The target was a phosphoglycolate phosphatase from Bacillales, with this sequence: MHILWDFDGTLFDTYPVYTEIMYEVMEERVSKEEILNHLKLSFSHTIKHFSLREQQLNRIFTKERDLHPSHMKPFPFVEAILKLAEVNVIMTHKPRIEVLPILEYYDWMHYFAEIVAGGDGYPSKPNPESYKYLHDKYKLDLVIGDREIDILPGRHIGLRTCLFQNHAPGADLYVNDYEELYTQLISEGGGRV

The starting design was a 63-residue minibinder built around two helices: MDLDEWLFEAREERLFRLMLRLFLALIQLSDDDDDDDFIWRFLDGFRYFFREFMRRARARMEE

Modelled complex:
Amino acid sequence: MHILWDFDGTLFDTYPVYTEIMYEVMEERVSKEEILNHLKLSFSHTIKHFSLREQQLNRIFTKERDLHPSHMKPFPFVEAILKLAEVNVIMTHKPRIEVLPILEYYDWMHYFAEIVAGGDGYPSKPNPESYKYLHDKYKLDLVIGDREIDILPGRHIGLRTCLFQNHAPGADLYVNDYEELYTQLISEGGGRV
Amino acid sequence: MDLDEWLFEAREERLFRLMLRLFLALIQLSDDDDDDDFIWRFLDGFRYFFREFMRRARARMEE
């Protein structure tokens, strides 16, 4: 099993951390649910949508500077999937400088054969170029992400897709937790002919 | 903290504020259109680089 992973909201439950910071900076005047919905589009979109100003951005960046990798927790049971897979790779818009410290803190660097990060020079999702590169090199079987934009490139190149905690149409698999996915993958491997 | 360290911190703070103003100006000029994905990715990545810049400046002052 060769798996391509998104990072935020897929491997690591990072959105609650960013949502809390925004919630505090906006004086609790906007619900966490509304903030999260915009953050899943992008940070820059969120800033523009809520008309945040320089002083608020200063507070956001200061709070983000003070974050420790331990604040970014992996989703329960996801490590079991990493161990089950023969090859894992990451494709994320998150900059490498933010990805590596988190993986190092959890001692997860060894699970990943390659990481394509923000700033590596590939066009953004849903452009399939980064996925094609990784597929050509590692012969991927499955793409896992939490957003439609994560799975569309995988579908484009004919890979099986899984949406995590997201009901948007167009994926081959839908799971709300990784224990459910693990059980399904083991069942498929054990009955294969 | 001595005077030289204070002047270094004040200069870094001015650079930070200048970068925030540039970041805000770029956001206001950008459309929410998907066709500008490179611009939005650059803007989103910018905050991570800037946090690292400020972290290094803070660590240097604590030496």

The site lay mostly on the target's helices. It mixed hydrophobic side chains, including F43, I47, L57 and F61, with polar ones such as S42, S44, H45 and N58. The target's K48, R53, E54, E64, R65 and D66 supplied charges of both signs, and a separate stretch of its chain contributed K94, P95, I97 and E98.

All structures and binding effects here are computed predictions and may be mistaken. Each variant was made from the best design so far, called the reference, and compared with it. The first reference was the starting design, which could not be placed on the target with confidence.

The first variant, L24->E, ranked about the same as the reference. The new glutamate on the binder's first helix lay against the target's R53, formed a salt bridge with it and made a hydrogen bond to the backbone of target E54. An acid beside an arginine is sensible chemistry, but these contacts brought no clear gain, and the edit was not kept.

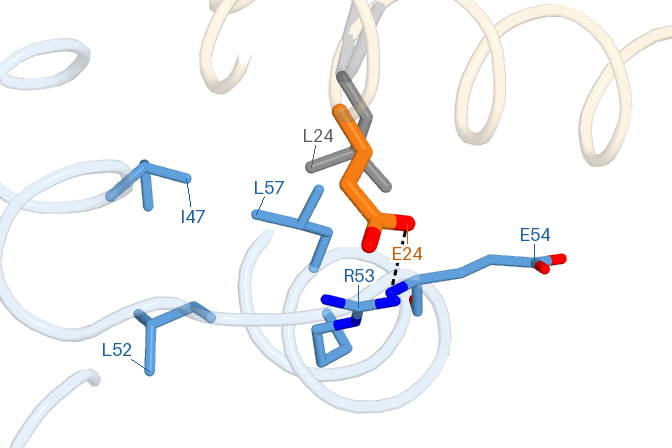
L24->E near the target's R53, E54 and L57, with the old side chain in gray, the new one in orange and target residues in blue. Dashes in these pictures mark polar contacts in a single prediction; only those that persist from model to model count as bonds in the text.

D44->V + Y48->I left the ranking essentially unchanged. Both edits put branched hydrocarbon side chains on the second helix, replacing an acid and an aromatic ring. The binder had no reliable placement before or after, so there were no contacts to compare, and the starting design remained the reference.

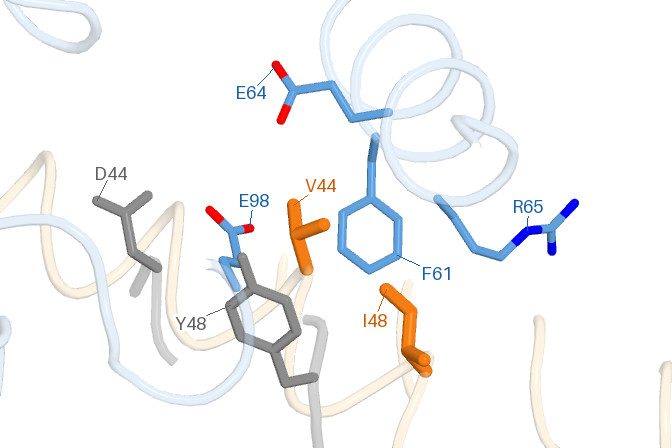
D44->V + Y48->I with the target's F61, E64, R65 and E98, the old binder superimposed on the new pose.

With R17->F, the design ranked worse. The edit traded a flexible, positively charged side chain on the first helix for an aromatic one. How the binder sat on the target was still uncertain, so contacts could not explain the drop. The arginine stayed.

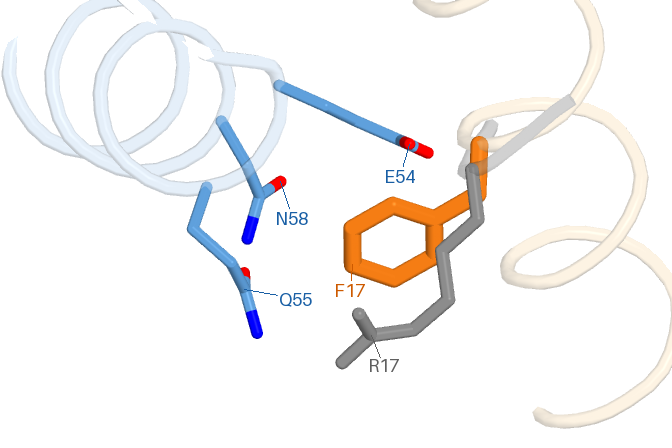
R17->F, shown with the target's E54, Q55 and N58.

L43->F ranked worse too. This position on the binder's second helix remained hydrophobic but became bulkier and flatter. Again no trustworthy pose emerged to say why that mattered, and the edit was dropped.

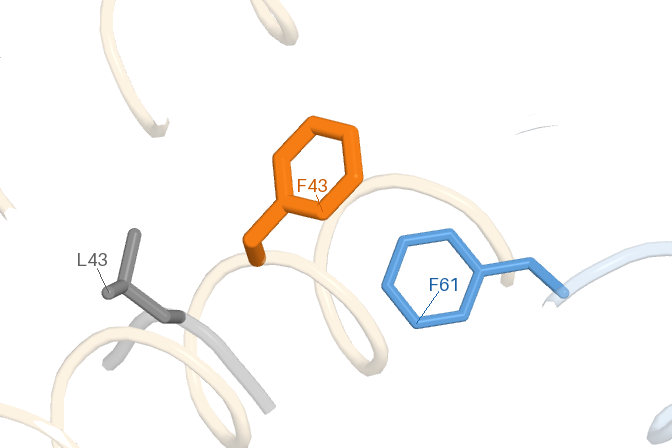
The binder's L43->F edit and the target's F61.

F50->I + R51->H ranked far better. The binder now had a defined pose, in which its I50 and H51 both rested against the target's F61, while H51 also touched target E64 and formed a hydrogen bond with it. Isoleucine offers a compact nonpolar surface to an aromatic ring, and histidine can meet a ring with its face while bonding to an acid through its edge. That combination plausibly suited a spot where phenylalanine and glutamate lay side by side, although neither edit was tested alone and the credit belongs to the pair. This variant became the reference.

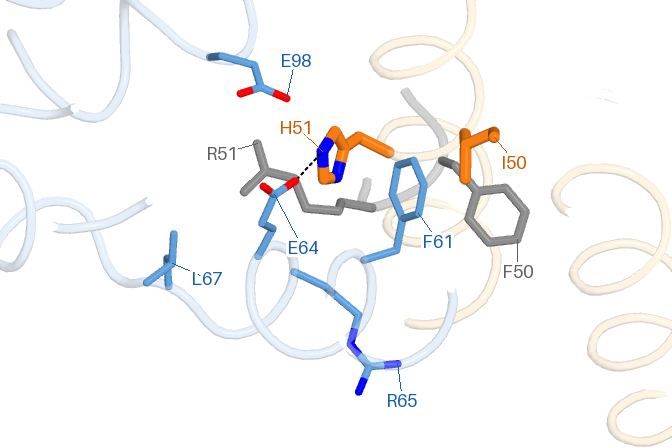
F50->I + R51->H among the target's F61, E64, R65 and E98.

Against that new reference, S30->T + D44->V ranked far worse. In the binder's loop, S30 had formed hydrogen bonds with the target's K48, including through the backbone, while binder D44 had only grazed target S42. After the edits, the binder could no longer be placed reliably. Threonine's extra methyl group may have disturbed the loop, or losing the acid may have mattered, but this variant could not separate the two.

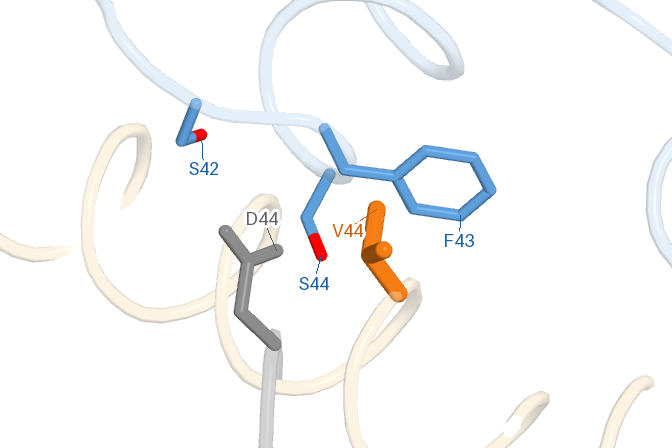
D44->V with the target's S42, F43 and S44, the variant superimposed on the earlier design's pose.

The pair D44->Q + R47->H also ranked far worse. The binder's R47 had been doing two jobs, lying against the target's F43 and F61 and forming a salt bridge with its E64. Histidine is shorter and mostly uncharged, so it would struggle to do both, and the variant had no dependable pose. Because binder D44 lost its charge at the same time, the fall could not be pinned on the arginine alone.

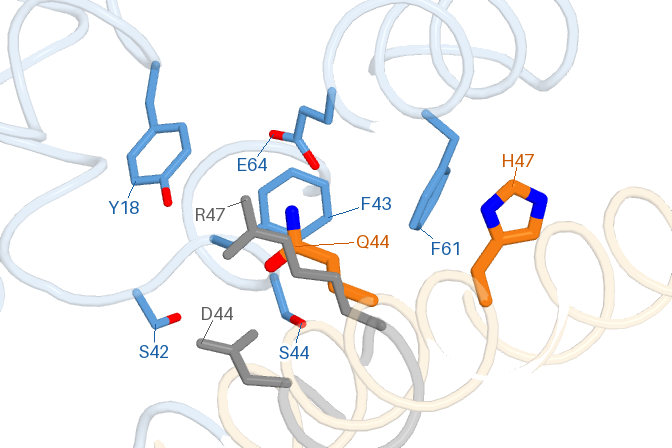
D44->Q + R47->H overlaid on the earlier design's pose, with target residues including S42, F43, F61 and E64.

L20->Q produced a far worse ranking. The binder's L20 had nestled among the target's E54, L57, N58 and F61, and with glutamine in its place the pose became uncertain. An amide needs hydrogen bond partners to make up for the water it sheds, and the target's leucine and phenylalanine side chains offer none. The likely lesson was that this position needed a nonpolar side chain.

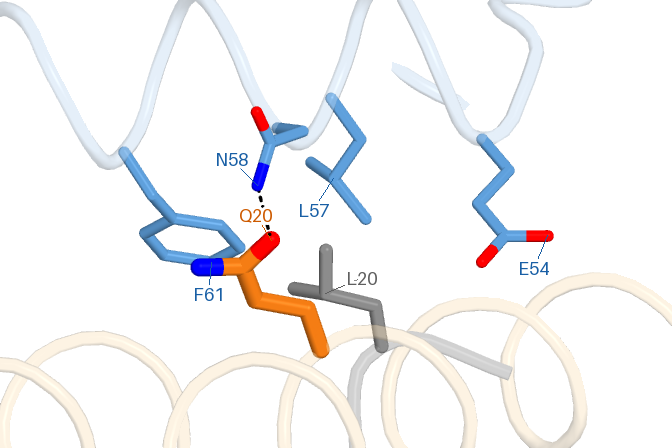
L20->Q amid the target's E54, L57, N58 and F61.

Q28->M ranked roughly level with the reference. The binder's glutamine had just brushed target K48, whereas methionine lay against the target's I47, K48 and S51 and added a backbone hydrogen bond to K48. Elsewhere on the first helix, however, binder F16, L20 and L24 lost contact with target N58, E54 and L57, respectively. Gains at one end of the helix seem to have been offset further along it, and the edit was not carried forward.

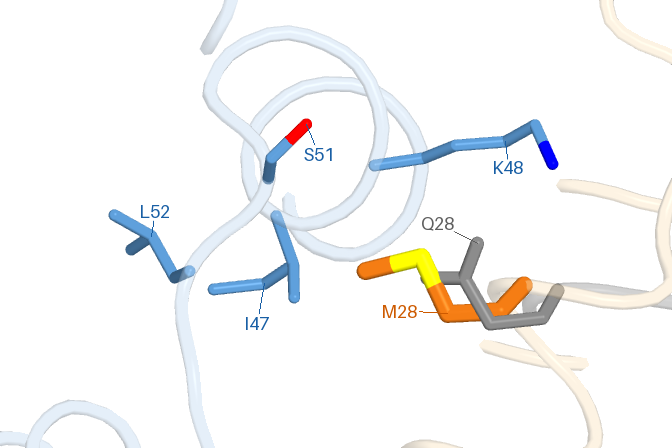
Q28->M beside the target's I47, K48, S51 and L52.

D44->V + Y48->I came up again, now on the reference carrying I50 and H51, and ranked far worse. The binder's Y48 had rested on the target's P95 and E98. In the variant the pose shifted, putting binder I48 against target I97 and binder V44 against target F61. Some new contacts formed, but binder R21 lost its salt bridge to target E54, and binder F23 left target F43. The same pair had made little difference earlier, perhaps because there had been no settled interface to disrupt.

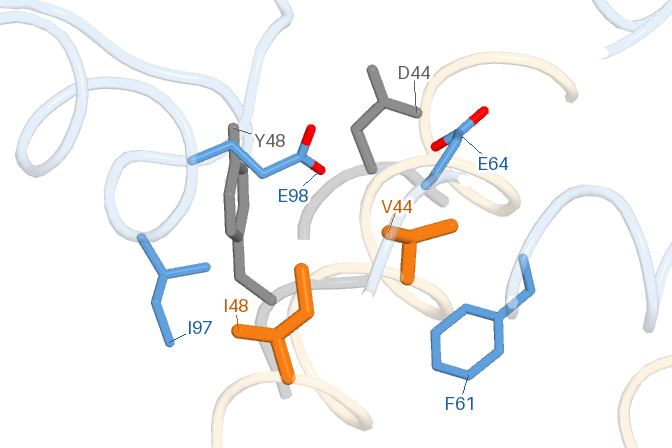
D44->V + Y48->I with the target's F61, E64, I97 and E98, the old binder overlaid on the new pose.

Next, L43->D ranked far worse than the reference. The binder's leucine had sat against the target's S44, and the aspartate version had no convincing pose. A short, charged side chain is costly to shield from water, which may have made it a poor substitute even beside a polar serine.

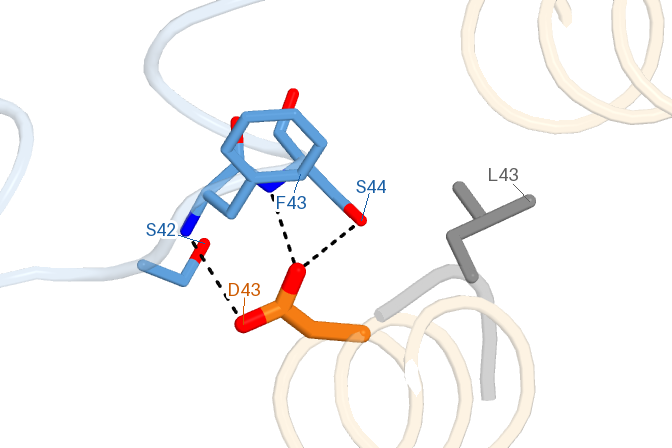
The binder's L43->D edit, with the target's S42, F43 and S44.

With W40->N, the design ranked far better. The binder's tryptophan had pressed against the target's S44 and H45, while the much smaller asparagine made only glancing contact with S44. Binder F23 now reached target S44 as well, and binder L20 lost its contact with target E54. One reading is that the bulky ring had crowded this polar part of the site, and that removing it let the first helix settle differently. The variant became the reference, carrying N40 along with I50 and H51.

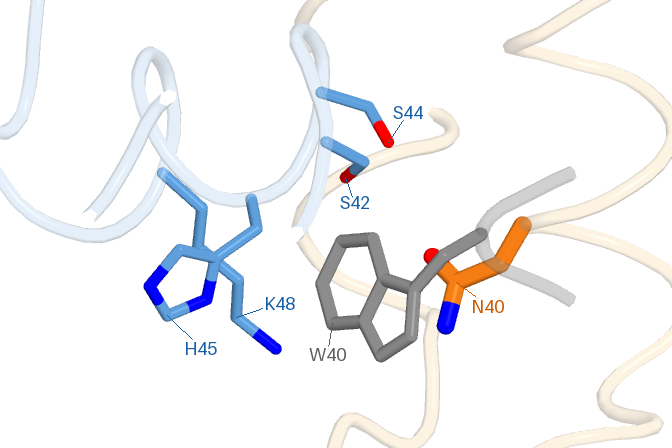
W40->N next to the target's S42, S44, H45 and K48.

R58->A made no real difference to the ranking. The binder's R58 had formed a salt bridge with the target's D66, but had also sat close to the positive charge of target R65. Alanine made no consistent contact with the target. Removing an attraction and a repulsion together may have come out about even, and the reference kept its arginine.

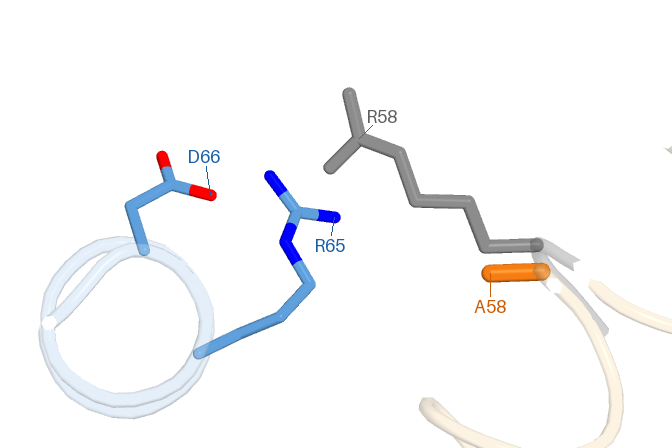
R58->A, shown with the target's R65 and D66.

Repeated on the reference containing N40, L43->D again ranked far worse. This time there was a pose to inspect, with the aspartate touching the target's F43 and S44 where leucine had touched S44. Although contacts appeared elsewhere, binder R47 lost its packing against target F43 and F61, and binder Y48 came away from target P95. With phenylalanine also disfavored in the starting design, the binder's position 43 appeared to prefer a medium-sized aliphatic side chain.

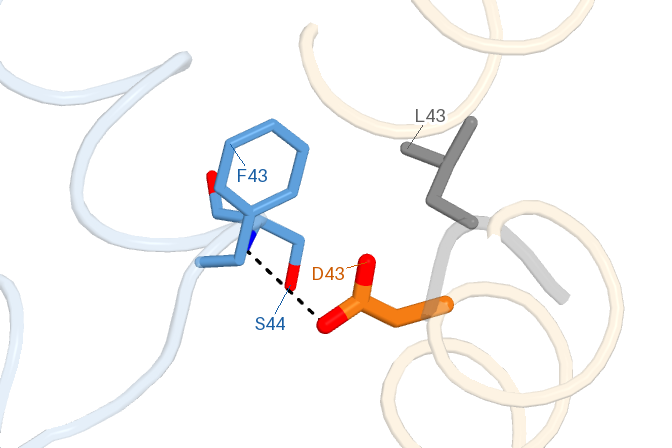
The binder's L43->D edit alongside the target's F43 and S44.

L18->R + D44->V gave a far worse ranking. Neither leucine nor arginine at binder position 18 kept up any contact with the target. Binder D44 had lightly touched target S42 and S44, but the valine lay against target G118 in a shifted pose. The binder's D37 gained hydrogen bonds to target S124, while its F23, R47 and H51 lost their packing against target S44, F43 and F61, respectively. The contacts cast suspicion on the valine without clearing the arginine.

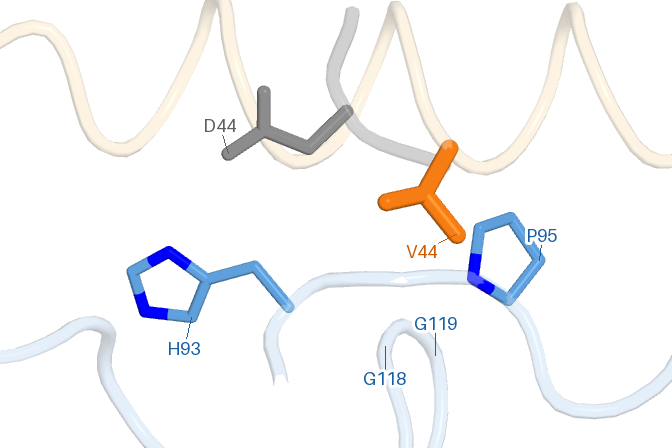
D44->V with the target's H93, P95, G118 and G119, the old binder aligned to the new pose.

The variant L24->I + D44->V likewise ranked far worse. Binder L24 had touched the target's R53, E54 and L57, and isoleucine kept E54 and L57 but not R53. The larger change was another shift in pose, with binder V44 against target P95 and G118, and the same losses at binder F23, R47 and H51. Any cost of the isoleucine itself could not be read from this pair.

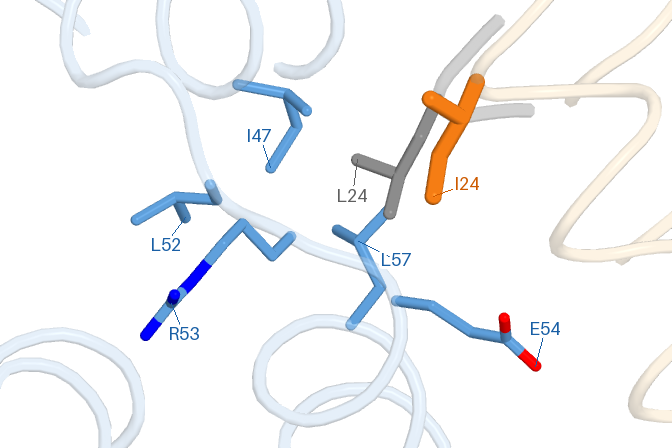
L24->I among the target's I47, L52, R53, E54 and L57.

On its own, D44->V ranked far worse, so this edit was sufficient for a large drop on this reference. The valine again lay against the target's P95 and G118, and binder D37 again bonded to target S124. As the pose moved, binder R47 lost its packing against target F43 and F61. An aspartate that hardly touched the target thus seemed to help determine where the whole binder sat.

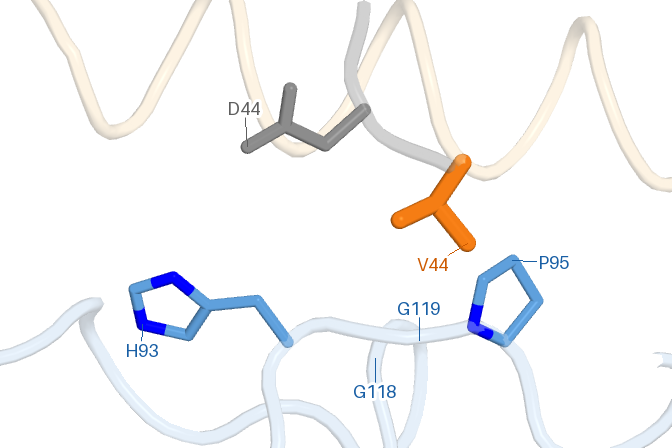
D44->V near the target's H93, P95, G118 and G119, with the old binder superimposed on the new pose.

D44->N ranked far worse as well. Asparagine has nearly the shape of aspartate and remains polar, yet it too ended up against the target's P95 and G118 in a shifted pose. Binder D37 and N40 bonded to target S124, while binder R47, Y48 and H51 lost their packing against target F43, P95 and F61, respectively. This pointed to the negative charge as the important feature. It may have discouraged the alternative placement or helped position the binder's nearby R47, though the contacts did not establish either mechanism.

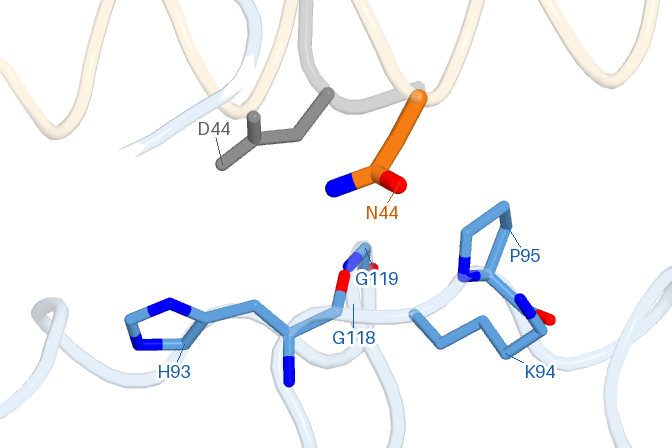
D44->N with the target's H93, K94, P95, G118 and G119, the old binder overlaid on the new pose.

The best design overall carried W40->N + F50->I + R51->H. It ranked far better than the start, and its interface was predicted with moderate confidence. Its sequence was: MDLDEWLFEAREERLFRLMLRLFLALIQLSDDDDDDDFINRFLDGFRYFIHEFMRRARARMEE

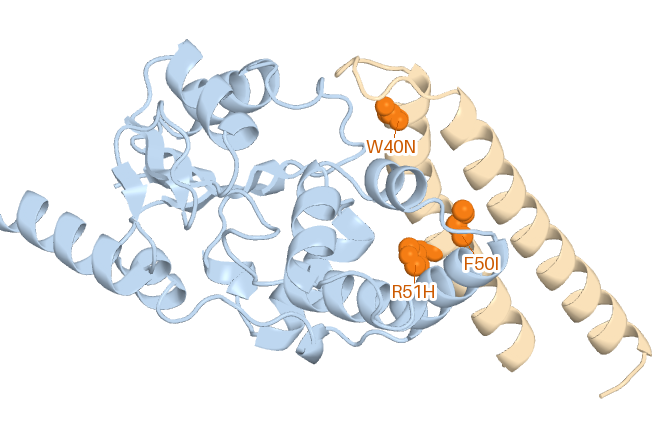
The whole final complex, with the target in pale blue, the binder in pale orange and the side chains changed by W40->N + F50->I + R51->H as orange spheres.

Taken together, the predictions favored a binder that covered the target's F43, I47, L57 and F61 with nonpolar surface. The first helix did this through F16, L20, F23, L24 and I27, and making L20 polar was heavily penalized. The second helix added I50, H51 and M54 around target F61. Where that ring met target E64, the favored side chains could both pack and make a polar contact, as binder R47 and H51 did, although neither was tested by an edit of its own.

Around this center, the model paired binder R21, D32 and R55 with the opposite charges of target E54, K48 and E98. Binder S30 formed hydrogen bonds with target K48, and binder Y48 rested on target P95 and E98. The binder's R58, caught between attraction and repulsion, appeared dispensable.

Near the target's S44, the predictions preferred a small polar residue to tryptophan at binder position 40, leucine to either an acid or an aromatic ring at 43, and a negatively charged aspartate at 44. The changes to avoid were those that put a polar group at binder position 20, a negative charge at 43 or a neutral side chain at 44. New contacts toward the target's G118 and S124 never made up for lost packing on its F43 and F61.